# Fitting a nanobody to a bacterial S9 peptidase

The surface this nanobody covers is a patch of helices rich in aromatic side chains and methionine, bordered by short strands and by loops that carry charged residues. It belongs to a bacterial protein containing a peptidase S9 prolyl oligopeptidase catalytic domain. All structures and binding effects here are computed rather than measured, and they may be mistaken.

Target sequence: MAAVDHVVAAGYVDASRMGVTGGSYGGFMTNWIVGHTDRFAAAVTARSIANNMSSFGTSDIGWHFWDYEMGDADPYTDPEKYLRFSPIAHVRKVRTPLLILHAENDLRCPIEQGEQFFTALQYLRKPVRMIRYAKDSHELTRGGKPSNRVHHMASLMEWFDRYLRKAREQHAEAAK

Starting nanobody (VHH, 112 residues): EVQLVESGGGLVQAGGSLRLSCVASGIIFDESPMAWYRQPPGNERDWVATIPLSFTFYADSVKGRFTVSRDNAKNTLYLQMNSLEPEDTATYYCWDFMRPIWGQGTLVTVSS

Predicted complex (target, then binder):
Amino acid sequence: MAAVDHVVAAGYVDASRMGVTGGSYGGFMTNWIVGHTDRFAAAVTARSIANNMSSFGTSDIGWHFWDYEMGDADPYTDPEKYLRFSPIAHVRKVRTPLLILHAENDLRCPIEQGEQFFTALQYLRKPVRMIRYAKDSHELTRGGKPSNRVHHMASLMEWFDRYLRKAREQHAEAAK
Amino acid sequence: EVQLVESGGGLVQAGGSLRLSCVASGIIFDESPMAWYRQPPGNERDWVATIPLSFTFYADSVKGRFTVSRDNAKNTLYLQMNSLEPEDTATYYCWDFMRPIWGQGTLVTVSS
Repeated sequence: MAAVDHVVAAGYVDASRMGVTGGSYGGFMTNWIVGHTDRFAAAVTARSIANNMSSFGTSDIGWHFWDYEMGDADPYTDPEKYLRFSPIAHVRKVRTPLLILHAENDLRCPIEQGEQFFTALQYLRKPVRMIRYAKDSHELTRGGKPSNRVHHMASLMEWFDRYLRKAREQHAEAAK
Repeated sequence: EVQLVESGGGLVQAGGSLRLSCVASGIIFDESPMAWYRQPPGNERDWVATIPLSFTFYADSVKGRFTVSRDNAKNTLYLQMNSLEPEDTATYYCWDFMRPIWGQGTLVTVSS
């Protein structure tokens, strides 16, 4: 479980001006959060999971990880539980602008996880962007190429700067 | 209306134990990732522990001493704090990632 990260909330004065971000398990949580609440002004999800069914079969720790997370359930005895707790099952409710960051060689959370969520959001015409990082893996932010690590952080900061500023402007306009 | 009410804080000597509770209302508790944060006097709020579903995650400073748990039937989040140190002195807050509001918290004071 050493590779699993947590979610960090970032923001200003109130929740409507906050961002949410996470990587790995935190990316899964970020994808889940944006499908269940619109209280965050922006979100950034990194090396994430969106479809628990496919993650079970494609991740290098898939069935070990999901045994812990889903208790007695597995995708073949309880596919409805796996779908219900998959962020992609709730993608129609997403309104929060989402930046998806993913390394192409990620074997822990395969990039097809980010691609599934990106494709669904784009199909539904939701505000989404995806950045793929060539030649790096699940450990990009800890051991990836320096240029990719810098770009990853800069992209996150630019996304939050853009959408948290928009939230302030919309609040100022509504106050008129 | 969503409410998070923390309790169980107090004064305890170093090496002692406390169990904090956070009762949640107005939410679908078993679907909410939950966490504990703390704010030491004069400092910023720090992450302590997270329990989304079954997994638990801890800040390095509390690993092995603190245990986060939840009772979904009672809509209650717990933090068992053992081997308390003076640097654990803080106001402790529970956090629902679906409803990002802060409550009043519960004060823990660890004396040497």

Numbering runs sequentially along each chain, without an antibody scheme. Each candidate is made from the working design, the best so far, and compared with it.

## The CDR3 edge

When Ile101→Thr is introduced into the starting nanobody, predicted binding holds about steady. Binder Ile101 only grazes target Arg39, and threonine finds no lasting partner, so little seems to be at stake. Isoleucine stays.

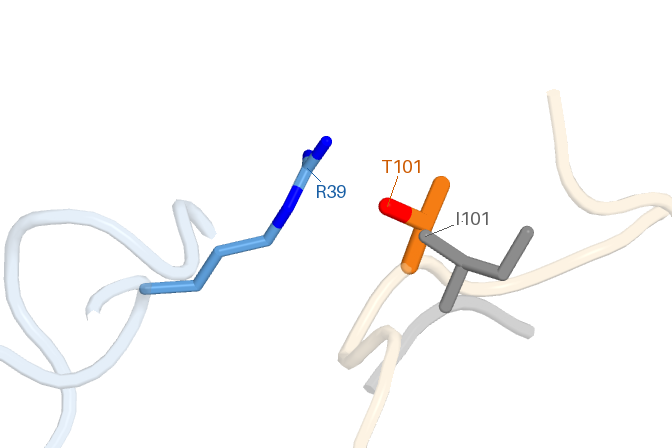
Ile101→Thr near target Arg39, with the old side chain gray, the new one orange and the target blue. In every panel, a dashed line is a polar contact in that particular model; a bond that most other predictions lack is treated as absent in the text.

## CDR2 and the aromatic helices

For the candidate carrying Pro52→Phe and Phe57→Gln, modelled association is favored over the working design. Binder Pro52 rests on target Tyr25 and Met29. Phenylalanine also reaches target Phe28 and Trp32 and adds a backbone hydrogen bond with Tyr25, plausibly filling a hydrophobic space that proline leaves open. Binder position 57 trades target Tyr25 for His6, and neighboring CDR2 contacts rearrange. This comparison alone cannot divide the credit, and both mutations are carried forward.

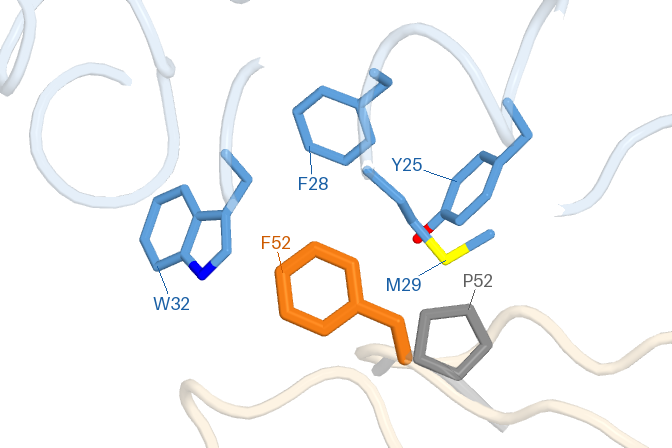
Pro52→Phe among target Tyr25, Phe28, Met29 and Trp32.

Predicted affinity following the reversal Phe52→Pro turns out far lower. Without the ring that spans the aromatic patch, the nanobody cannot be placed reliably. Since binder Gln57 remains, this points to phenylalanine as the source of the previous gain, and it is kept.

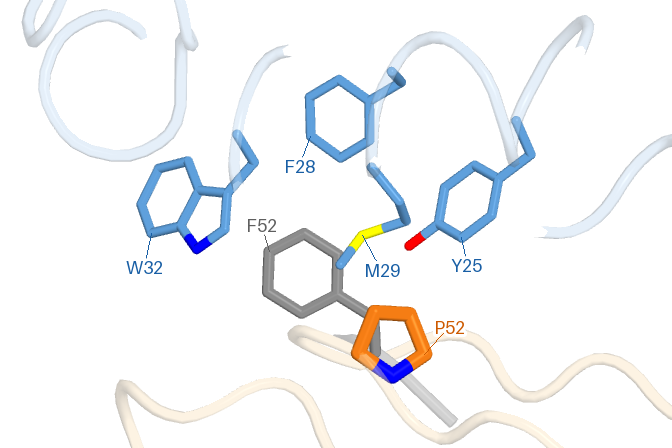
Phe52→Pro with target Tyr25, Phe28, Met29 and Trp32.

Under Ser54→Arg, computed binding is improved. Serine hydrogen-bonds to target Glu69 and the backbone of Tyr68. Arginine keeps only the backbone bond, but also lays its long side chain against Tyr68. Elsewhere, binder Gln57 gains a hydrogen bond to the backbone of target Asp5. The extra packing may help, as may a positive charge near Glu69, although no salt bridge appears. Arg54 joins the working design.

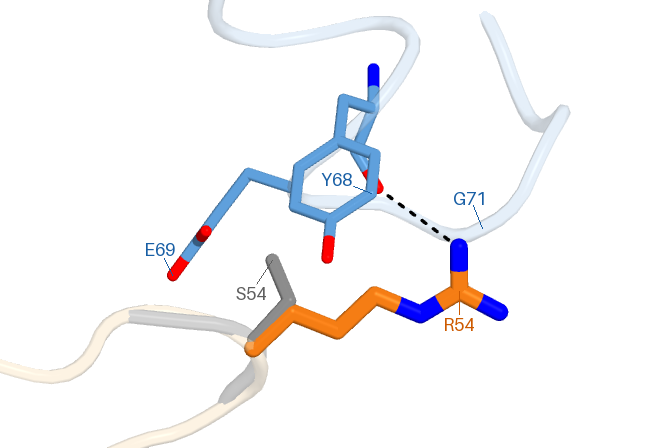
Ser54→Arg beside target Tyr68, Glu69 and Gly71.

The predicted verdict on Gln57→Lys is essentially steady binding. Glutamine hydrogen-bonds to the backbone of target Asp5 and His6, whereas lysine forms a salt bridge with Asp5 and still touches His6. One kind of polar interaction seems to pay for the other, and glutamine stays.

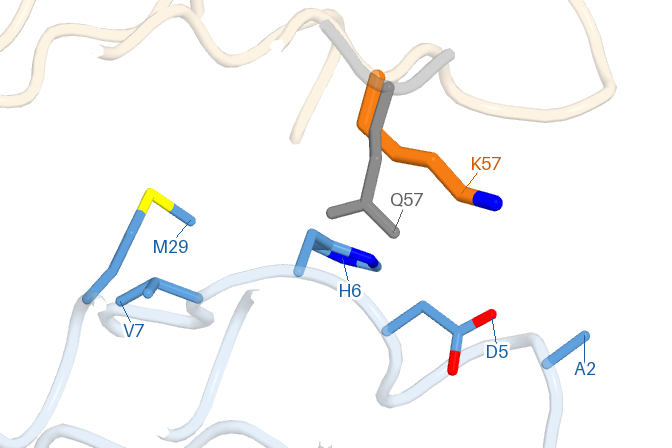
Gln57→Lys near target Asp5, His6 and Val7.

When Leu53→Ile is applied, binding is expected to strengthen greatly. Both isomers sit against target Phe28, Glu69 and Phe85, so their partners do not explain the size of the gain. Isoleucine branches closer to the backbone and may settle the loop differently. Consistent with that, binder Phe55 gains a backbone hydrogen bond with target Glu69, while binder Phe52 loses its own with target Tyr25. Ile53 is carried forward.

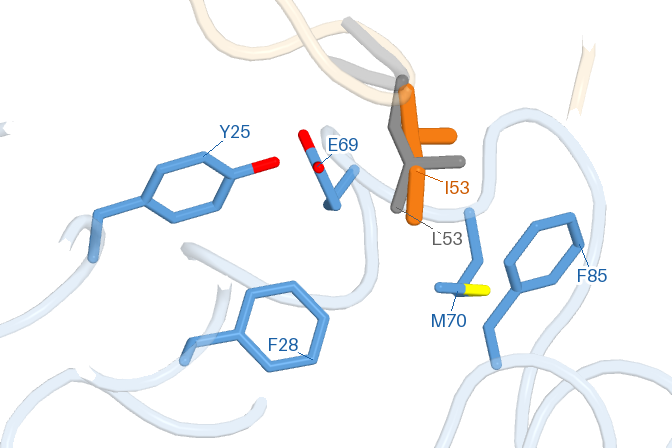
Leu53→Ile with target Phe28, Glu69 and Phe85.

## The helical face and its flanks

When Phe52→Tyr and Pro100→Leu enter the working design together, predicted binding declines sharply. Tyrosine holds target Tyr25 and Met29 but loses Phe28 and Trp32, perhaps because its hydroxyl is awkward to bury. In CDR3, leucine meets the same target residues as proline: Ala15, Arg39 and Phe40. Suspicion falls on tyrosine, but removing proline could also loosen CDR3. Neither mutation is kept.

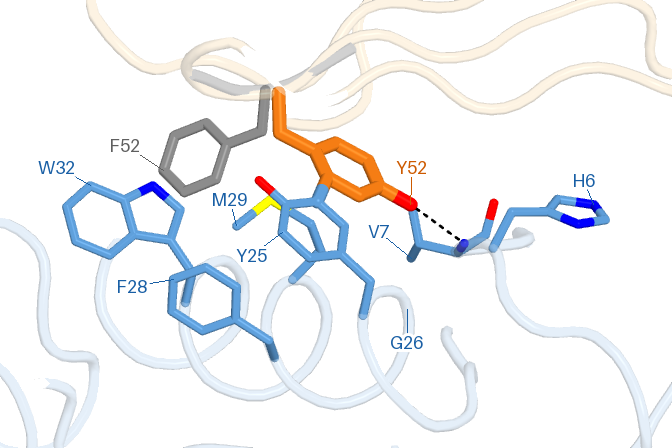
Phe52→Tyr among target Tyr25, Phe28, Met29 and Trp32.

For the candidate carrying Phe52→Leu and Phe97→Leu, modelled association is strongly disfavored. Binder position 52 no longer reaches target Trp32, and position 97, in CDR3, keeps target Val7 and Ile33 but loses Val8. Leucine is hydrophobic too, so the reach and flat shape of a ring probably matter at one or both sites. Both phenylalanines remain.

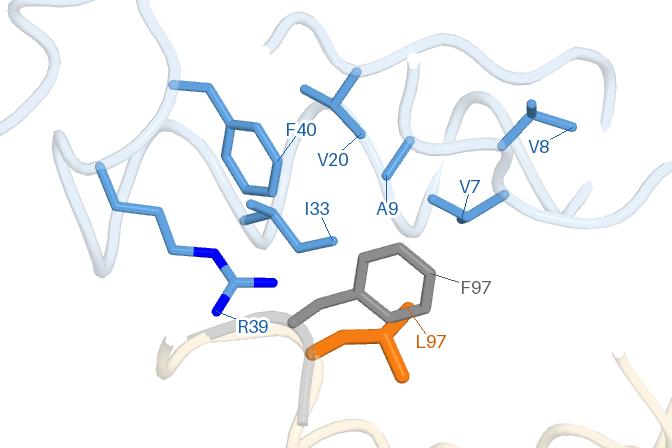
Phe97→Leu near target Val7, Val8 and Ile33.

Computed affinity following Pro33→Leu and Arg54→Tyr turns out much lower. In CDR1, leucine retains target Met29 and Ile33 but gives up Trp32. Tyrosine leaves target Tyr68 and Gly71 for Lys81, forfeiting arginine's hydrogen bond to the target backbone. Either disturbance could be responsible, and the pair is dropped.

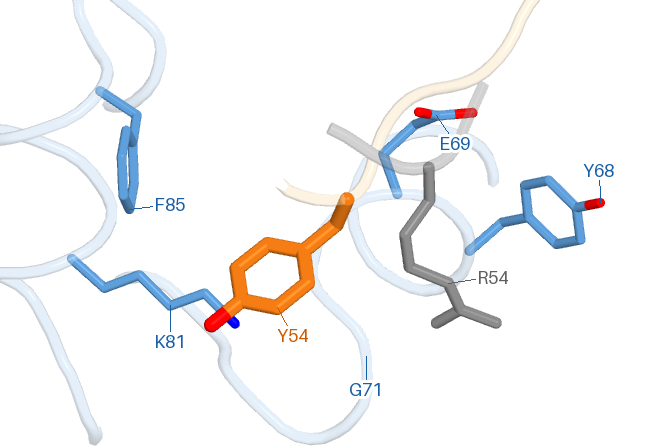
Arg54→Tyr with target Tyr68, Gly71 and Lys81.

Under Ile101→Tyr, predicted binding is roughly preserved. Neither side chain makes a persistent contact with the target. Together with the earlier threonine, this suggests that binder position 101 lies outside the useful interface. The working design is unchanged.

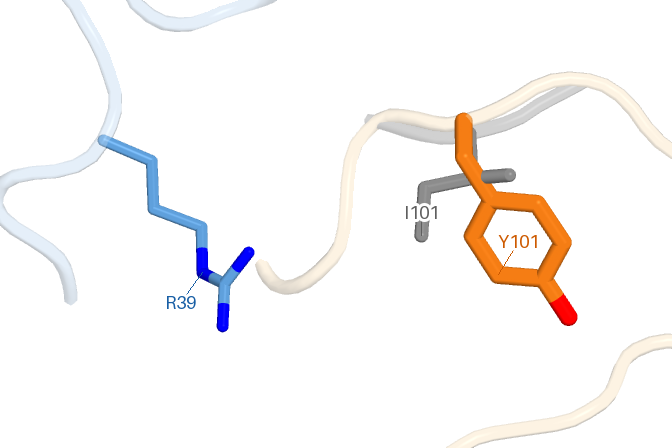
Ile101→Tyr near target Arg39.

The computed verdict on Phe52→Ser is far weaker binding. With phenylalanine the binder packs across target Tyr25, Phe28, Met29 and Trp32, whereas with serine no dependable bound arrangement emerges. As with proline, a small side chain presumably leaves this hydrophobic patch unfilled. Phenylalanine stays.

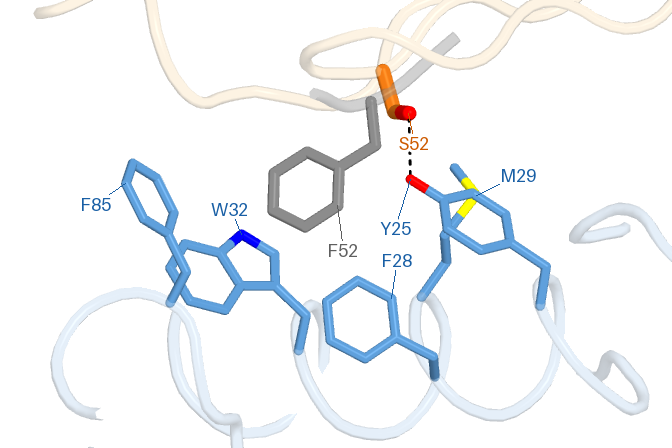
Phe52→Ser with target Tyr25, Phe28, Met29 and Trp32.

When Asp30→Tyr and Met98→Asn are applied, binding is expected to weaken. Binder position 30, in CDR1, goes from no lasting contact to merely brushing target Arg84. In CDR3, asparagine keeps the backbone hydrogen bond with target Thr37 but loses methionine's packing against Trp32, His36 and Thr37. That loss is the likelier cause, though it is not tested alone. Neither mutation is adopted.

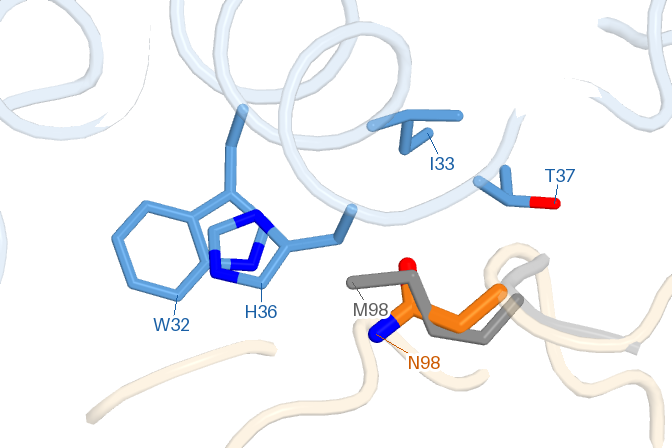
Met98→Asn beside target Trp32, His36 and Thr37.

## Along the CDR2 loop

When Ile53→Pro is introduced, predicted binding declines steeply. Isoleucine nestles against target Phe28, Glu69 and Phe85, but the proline candidate has no trustworthy placement to inspect. Proline restricts the backbone and removes its amide hydrogen, which may distort CDR2. Isoleucine is retained.

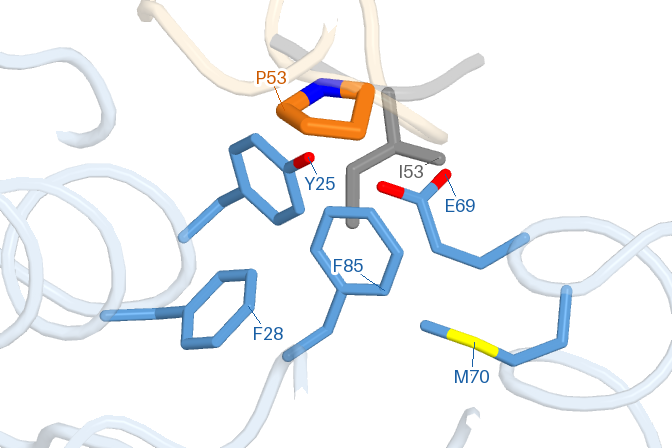
Ile53→Pro laid onto the earlier design's pose, with target Phe28, Glu69 and Phe85.

For the candidate carrying Arg54→Ala and Phe55→Asn, modelled association is disfavored relative to the working design. Alanine still touches target Tyr68 but loses the hydrogen bond to its backbone. Asparagine keeps target Tyr25 and the backbone bond with Glu69, but lets go of Phe65. Both smaller side chains give something up, and their effects cannot be separated. Neither is carried forward.

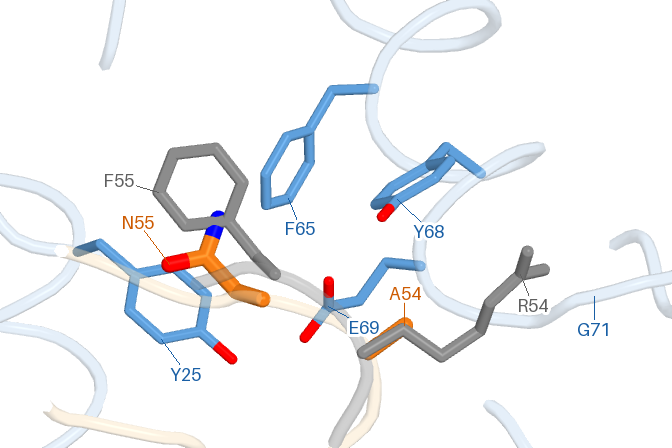
Arg54→Ala and Phe55→Asn with target Tyr25, Phe65, Tyr68 and Glu69.

Predicted affinity following Gln57→His turns out lower. Histidine preserves the hydrogen bond to the backbone of target Asp5 and the contacts with His6 and Tyr25, and even adds packing against Asp5, so local contacts do not explain the decline. Farther away, binder Phe97 and Met98 lose packing against target Val8 and Thr37 respectively, hinting at a small shift of the whole nanobody. Glutamine stays.

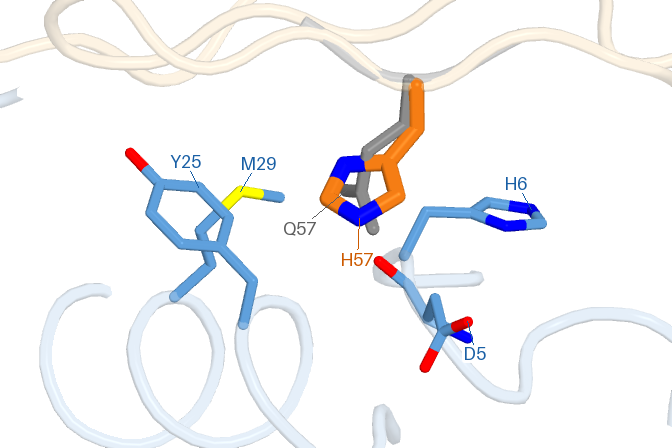
Gln57→His near target Asp5, His6 and Tyr25.

## The whole interface

The best design overall carries Pro52→Phe, Leu53→Ile, Ser54→Arg and Phe57→Gln, all in CDR2. It is predicted to bind far better than the starting nanobody, and its interface is modelled with confidence.

Final sequence: EVQLVESGGGLVQAGGSLRLSCVASGIIFDESPMAWYRQPPGNERDWVATIFIRFTQYADSVKGRFTVSRDNAKNTLYLQMNSLEPEDTATYYCWDFMRPIWGQGTLVTVSS

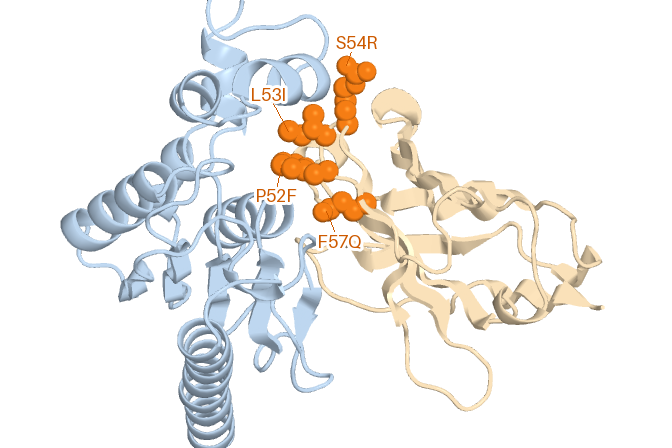
The final complex, with the target pale blue, the binder pale orange and the side chains that differ from the start as orange spheres.

The predictions favor a binder whose CDR2 fits closely against the target's aromatic helices. The clearest preferences are phenylalanine at binder position 52, spanning target Tyr25, Phe28, Met29 and Trp32, and isoleucine at 53, against target Phe28 and Phe85. Beside this core they favor long polar side chains: arginine at binder position 54, along target Tyr68, and glutamine or lysine at 57, facing target Asp5.

Paired mutations give less certain support for keeping binder Pro33, Phe55, Phe97, Met98 and Pro100, which spread nonpolar packing across the site. Binder position 101 tolerates both threonine and tyrosine. The choices to avoid in the binder, as predicted, are proline or serine at 52, proline at 53 and histidine at 57, with tyrosine and leucine at 52 also suspect.